A binder at this site faced a mixed chemical problem: covering a largely helical patch of leucine, isoleucine and methionine side chains while accommodating the charged residues around it. The target was a DUF86 domain-containing protein from Micrococcales, and the binder was a nanobody, numbered sequentially along its chain. No design was made or assayed, so all structures and outcomes are computed.

Target sequence: MREASKALDTAERLLRTCDQVARIVALGREPFEEDLRTRWAIEMGLIRLGEEVSRLPEHARESYPDQPWRIIIAMRNMAAHQYDDLTSDRVWKTLTDDIPRLRDYLADVMLPGLRGEAGRS

Starting nanobody: QVQLQESGGGLVQAGGSLRLSCAASGSLPSNNIMGWYRQAPGKEREFVAGITSDGDTDYADSVKGRFTISRDNAKNTVYLQMNSLKPEDTAVYYCAVIKIQFSLYIKYDVEDVEYWGQGTQVTVSS

Predicted complex (target, then binder):
Amino acid sequence: MREASKALDTAERLLRTCDQVARIVALGREPFEEDLRTRWAIEMGLIRLGEEVSRLPEHARESYPDQPWRIIIAMRNMAAHQYDDLTSDRVWKTLTDDIPRLRDYLADVMLPGLRGEAGRS
Amino acid sequence: QVQLQESGGGLVQAGGSLRLSCAASGSLPSNNIMGWYRQAPGKEREFVAGITSDGDTDYADSVKGRFTISRDNAKNTVYLQMNSLKPEDTAVYYCAVIKIQFSLYIKYDVEDVEYWGQGTQVTVSS
């Protein structure tokens, strides 16, 4: 896979992961708090998101420095190792505030930029 | 269990500089965020600058380009170099340890501060 194509493919996976998490969040706060299946699906979604950010080529992260890529990668470690220690309020705020913010940046800024680069020869 | 001691405050004329220091003692988590907040009389405490244990920095818009935060992890000490000081910078400056939050973006809300220092007065005269 070419390097420009890898950055685009990874950013598209990031957007899809944000959207998949949003679909689970749309089921409501009560299933998130009371249904183990929902909590585990969210935990895995957040781990995937951080791993996908770590797979972005370094030049892509440098070209879009408005996002705190290092912080997002570090969040994965908390999801993998400390998730059960996090309050439902803390996780819910990340799901409802931060995930949409990242999703909008990917959709409105990063993907259009990467697609513009890919269309030039 | 963490104690924060600020130093370096004082009186300075507008355009001048001050350097604040804050030493942390006790059991500081290895992955922490330290920062500075300030409170002017009659106003709410506000974020000034923050620094992670990895050295990533953030600043309030009102101080960008004038203030520089740094840290010495070996001494558990954070510094705030304040240049081009203005009368509106007059406040009590508080050192803080910010609780690591589960988030994609660092949050500097006052409610998320785990430990506060006692504060040091900075007064900038015209």

In the starting model, the binder's CDR3 loop laid Phe102, Leu104, Tyr105 and Ile106 against the patch, while Asp54 and Asp56 in CDR2 paired with target Arg70. Each candidate was built from and compared with the reference, the best design so far.

## Candidate 1

Phe102Arg with Ser103Arg was predicted to be strongly deleterious, and no reliable pose emerged. Phe102 had nestled among target Leu46, Met75, Met78, Leu86 and Val91, whereas Ser103 only grazed the surface. Adding positive charge to this nonpolar region, near target Arg90, was plausibly costly.

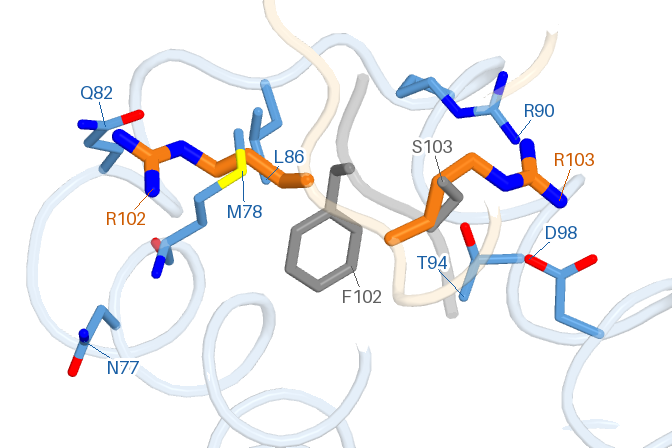
Phe102Arg and Ser103Arg laid onto the earlier pose near target Met78, Leu86 and Arg90, with old side chains gray, new ones orange and target residues blue. The close-ups each come from a single predicted structure, whose polar contacts are dashed; the text counts only contacts that most of the models share.

## Candidate 2

Leu104Ile with Tyr105Ile ranked far lower, and its placement was uncertain. Leu104 had contacted target Ile72, Met75, Ile99 and Leu102. Tyr105 had rested against target Pro68, Asp98 and Arg101 and hydrogen-bonded to Gln67, a combination isoleucine cannot reproduce.

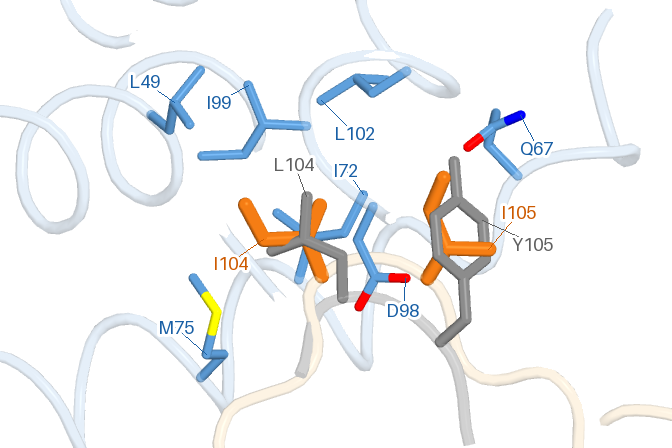
Leu104Ile and Tyr105Ile near target Gln67, Ile72 and Met75.

## Candidate 3

Leu104Ile with Tyr105Phe also scored far below the reference, with no dependable pose. Phenylalanine kept the ring but lacked the hydroxyl, hinting that the bond to target Gln67 mattered, although the change at 104 was not separated out.

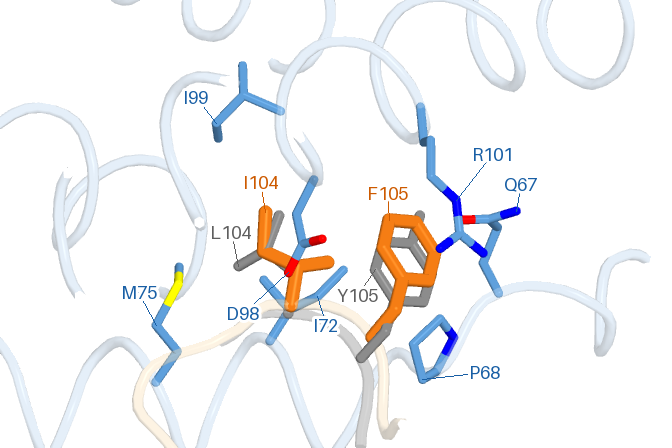
Leu104Ile and Tyr105Phe near target Gln67, Pro68 and Ile72.

## Candidate 4

Ser103Arg, Leu104Phe, Tyr105Phe and Lys107Glu together were expected to reduce affinity. The model could not place this candidate with confidence. Lys107 had formed a salt bridge with target Asp98, which glutamate would tend to repel, but any of the mutations could have contributed.

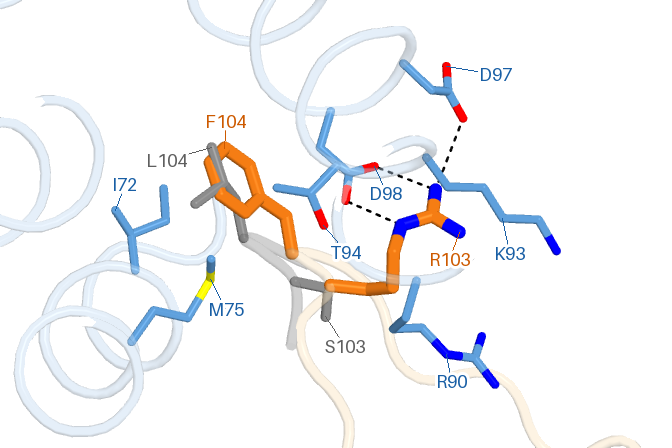
Leu104Phe and Ser103Arg near target Met75, Arg90 and Asp98.

## Candidate 5

With Leu104Ile and Tyr105Arg, the nanobody was much less likely to bind, by the model, and its pose was unresolved. Arginine might have reached target Asp98, but it would also have brought like charge toward target Arg101.

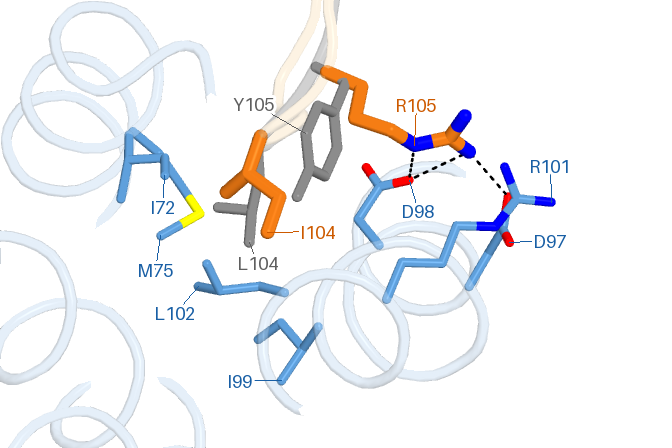
Leu104Ile and Tyr105Arg near target Ile72, Asp98 and Arg101.

## Candidate 6

Phe102Tyr with Leu104Arg ranked far lower and yielded no trustworthy complex. The added hydroxyl was the milder change, and a charge in leucine's place among target Ile72, Met75 and Ile99 seemed the likelier liability.

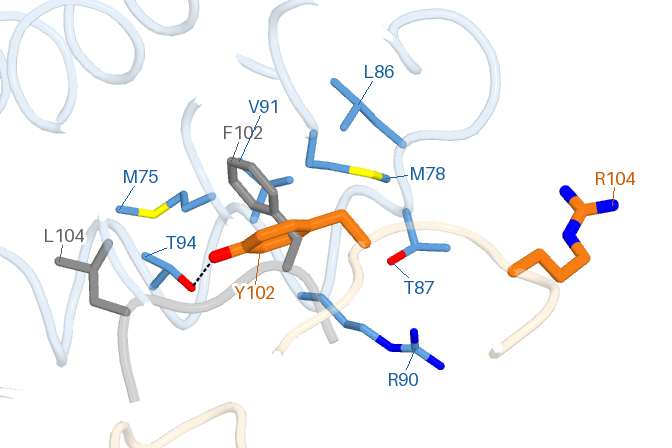
Phe102Tyr and Leu104Arg near target Met75, Met78 and Leu86.

## Candidate 7

Gln101Gly with Leu104His was predicted to be highly deleterious, with no settled pose. Glycine removed a side chain that had leaned on target Arg90 and may have loosened the loop, while histidine offered a polar ring to leucine's nonpolar neighbors.

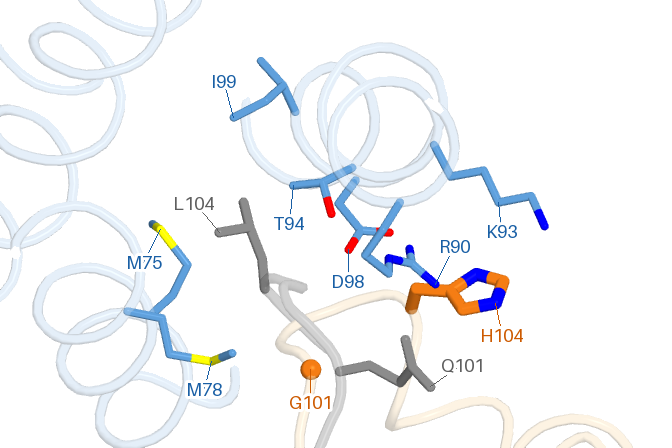
Leu104His and Gln101Gly laid onto the earlier pose near target Met75, Arg90 and Ile99.

## Candidate 8

Asp56Ser with Tyr105Leu was expected to reduce affinity sharply, and the binding mode was uncertain. The pair removed the groups behind a salt bridge to target Arg70 and the hydrogen bond to target Gln67.

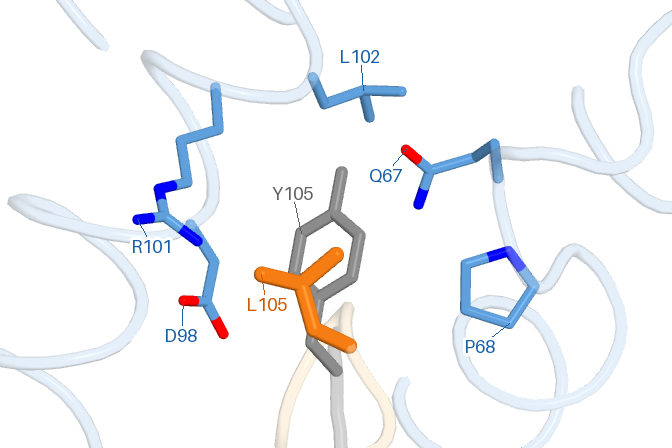
Tyr105Leu near target Gln67, Pro68 and Arg101.

## Candidate 9

Leu104Val with Tyr105Arg scored far below the reference, again without a credible pose. The shorter valine probably covered less of target Ile72 and Met75, compounding the loss of the tyrosine ring.

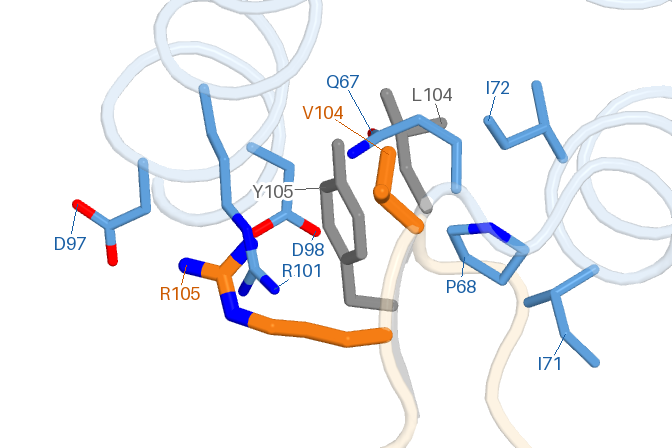
Leu104Val and Tyr105Arg laid onto the earlier pose near target Gln67, Ile72 and Asp98.

## Candidate 10

Gln101Trp with Leu104Ile was predicted to be roughly neutral, and the starting design remained the reference. The nanobody docked differently. Residue 101 left target Arg90 for Asp66, Gln67, Pro68 and Ile71, while Ile104 moved to target Leu86 and Val91, formerly covered by binder Phe102. This result therefore said little about either mutation in the original pose.

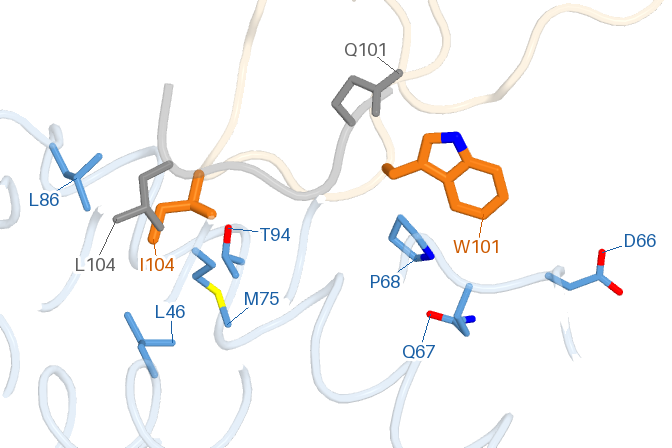
Leu104Ile and Gln101Trp, with the old binder laid onto the new pose, near target Gln67, Pro68 and Leu86.

## Candidate 11

Phe102Met with Tyr105Thr ranked far lower, and no convincing complex was found. Both aromatic rings were gone. Flexible methionine may have fitted less well against target Met78 and Leu86, and threonine was probably too short to reach target Gln67.

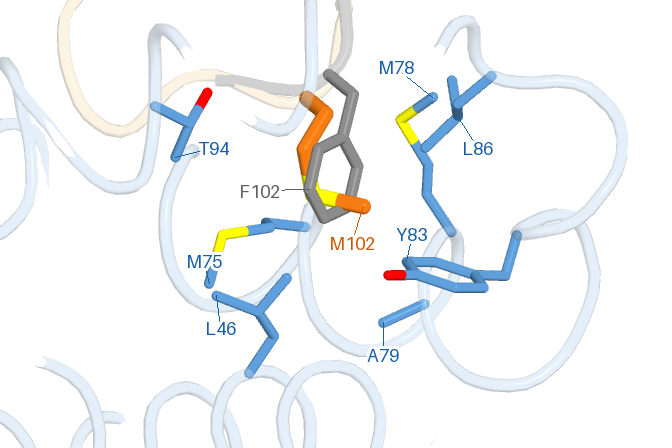
Phe102Met near target Met75, Met78 and Leu86.

## Candidate 12

Phe102Tyr, Ser103Gln, Leu104Ile and Lys107Arg together were expected to enhance affinity, and this candidate became the reference. Tyr102 kept much of the phenylalanine's environment and added target Gln82, while Gln103 lay against target Arg90. Ile104 retained target Ile72, Met75 and its backbone bond to Asp98. Arg107, with its broad charged group, bridged target Asp97 as well as Asp98.

Elsewhere, binder Tyr105 gained a backbone bond to target Asp98, and binder Asp112 paired with target Arg90. No single mutation could be credited, but Ile104 and Tyr102 were evidently tolerated here, which pointed to their partner mutations in the earlier losses.

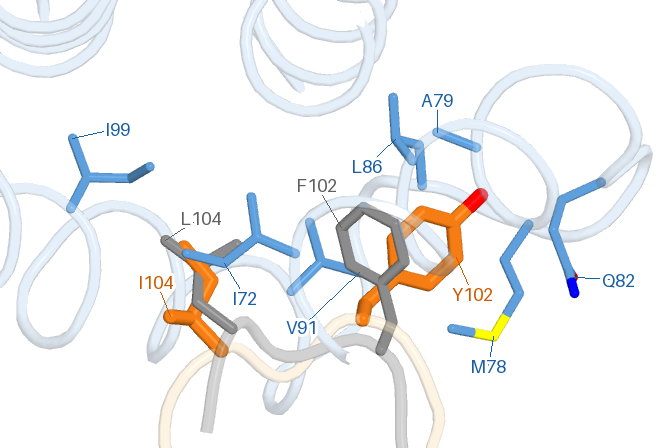
Phe102Tyr and Leu104Ile near target Ile72, Met78, Gln82 and Leu86.

## Candidate 13

Gln101Trp, Gln103Glu, Tyr105Arg and Ile106Asn scored far below the new reference and gave no reliable pose. Glutamate might have suited target Arg90, but the candidate gave up both the Tyr105 ring and the nonpolar side chain with which Ile106 had met target Ile71.

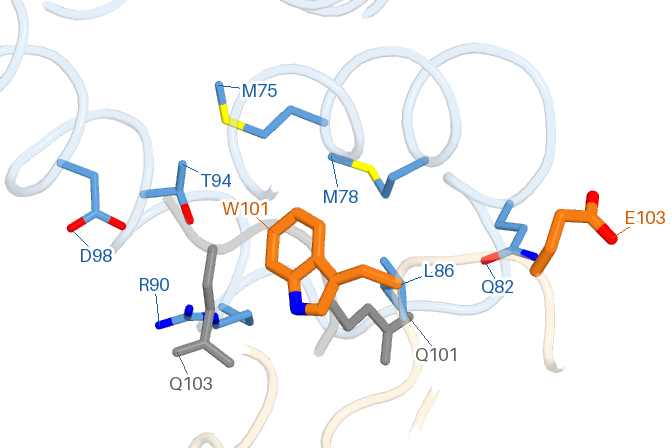
Gln101Trp and Gln103Glu near target Met78, Arg90 and Thr94.

## Candidate 14

Asn31Ile in CDR1 with Lys99Arg in CDR3 was predicted to be beneficial, and both were carried forward. Neither original residue had made steady contact. Ile31 brushed target Arg70, while Arg99 and binder Asp112 both settled against target Arg90. Arginines can stack despite their like charge, and Asp112 may have offset the repulsion, although these contacts only partly explained the gain.

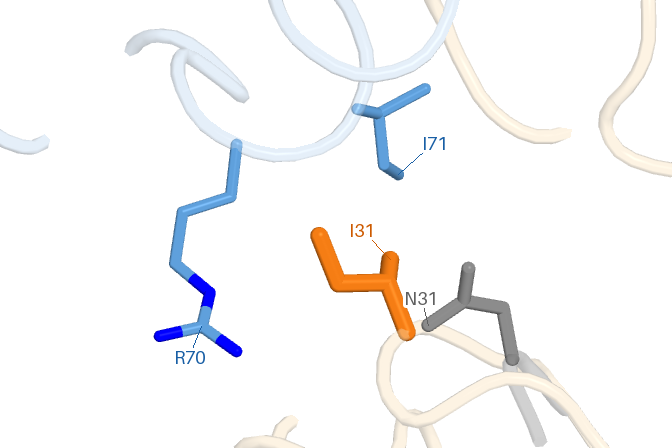
Asn31Ile near target Arg70 and Ile71.

## Candidate 15

Gln101Tyr with Ile104Leu ranked lower than the updated reference. Residue 101 traded target Met78 for Asp85 and Arg90, and the restored leucine additionally reached target Leu49 and Leu102. However, binder Asp112 no longer nestled against Arg90. Wider nonpolar contact was thus insufficient, perhaps because the tyrosine crowded that arginine.

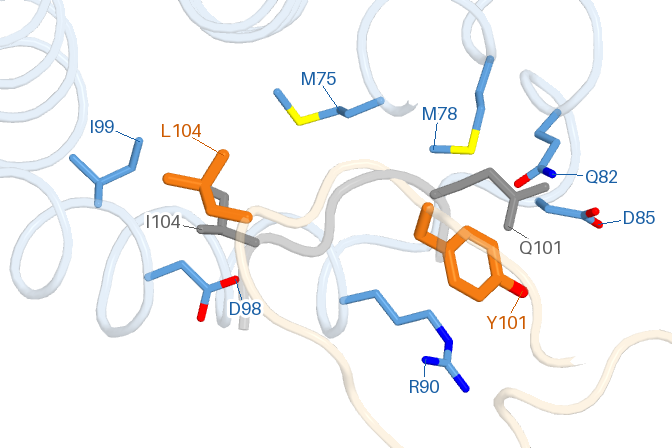
Ile104Leu and Gln101Tyr near target Met75, Asp85, Arg90 and Ile99.

## Candidate 16

Gln103Tyr with Val113Ile made the nanobody far less likely to bind, by the model. Tyr103 kept target Arg90 and added Lys93 and a backbone bond to Thr94, while residue 113 stayed clear of the target. Binder Ile33 gained contact with target Ile71, but binder Ile106 lost it, and Tyr102 and Asp112 lost packing against target Met78 and Arg90, respectively. The bulky ring may have displaced the loop.

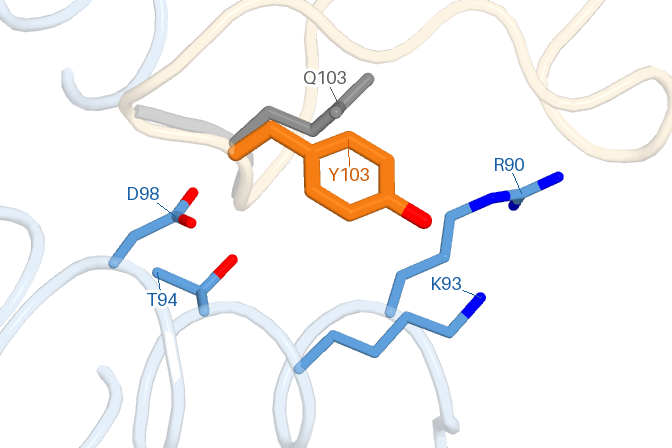
Gln103Tyr near target Arg90, Lys93 and Thr94.

## Candidate 17

Ile33Val in CDR1 with Gln103Ser scored above the reference and replaced it. Residue 33 only skimmed target Ile71, before and after. The restored serine hydrogen-bonded to target Arg90, where glutamine had merely rested, and binder Gln101 gained a backbone bond to the same arginine. These bonds may have outweighed the loss of Asp112's packing there, though the two mutations were not tried separately.

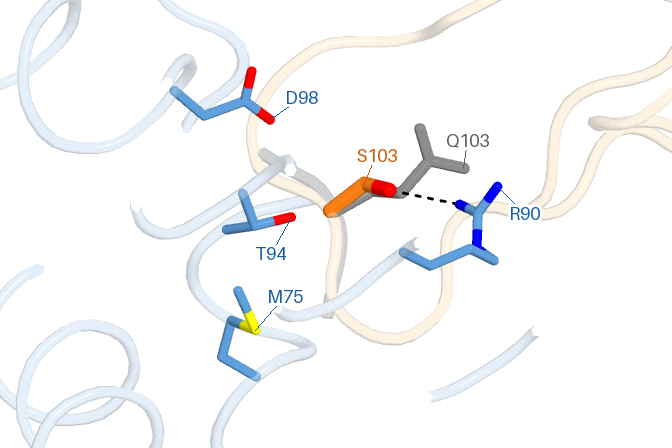
Gln103Ser near target Arg90, Thr94 and Asp98.

## The resulting design

Candidate 17 was the best overall and ranked far higher than the start, with moderate confidence in its predicted interface. It carried Asn31Ile, Ile33Val, Lys99Arg, Phe102Tyr, Leu104Ile and Lys107Arg.

Final nanobody: QVQLQESGGGLVQAGGSLRLSCAASGSLPSINVMGWYRQAPGKEREFVAGITSDGDTDYADSVKGRFTISRDNAKNTVYLQMNSLKPEDTAVYYCAVIRIQYSIYIRYDVEDVEYWGQGTQVTVSS

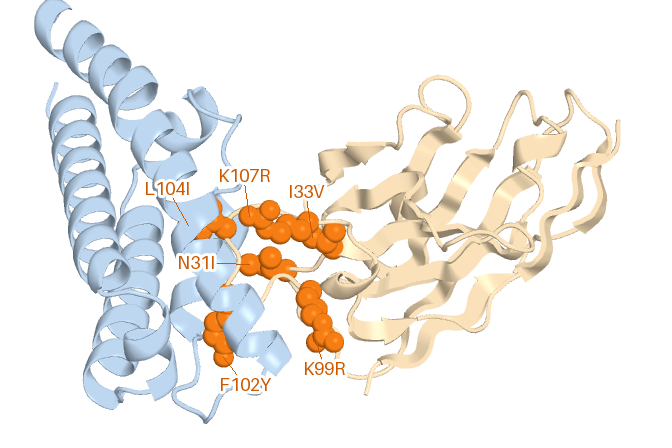
The final complex, with the target pale blue, the binder pale orange and side chains that differ from the start as orange spheres.

## What the target wants from a binder

The predictions favored a CDR3 core with an aromatic residue at 102 against target Met78 and Val91, isoleucine or leucine at 104 against target Ile72 and Ile99, and tyrosine at 105 beside target Gln67 and Pro68. Binder Ile100 and Ile106 covered target Ile71, and backbone hydrogen bonds tied the loop to target Thr94 and Asp98.

Around this core, the models favored mostly polar partners. Target Arg90 was engaged by binder Arg99, Gln101, a small Ser103 and a salt bridge from Asp112. Binder Arg107 paired with target Asp98, Asp109 with target Lys93, and Asp54 with target Arg70.

The predictions argued against replacing Tyr105, since every candidate that did so ranked lower. They also disfavored arginine at 102 or 104, histidine at 104, arginine or tyrosine at 103, and an acid at 107. Because mutations always came in groups, each of these preferences remained an inference.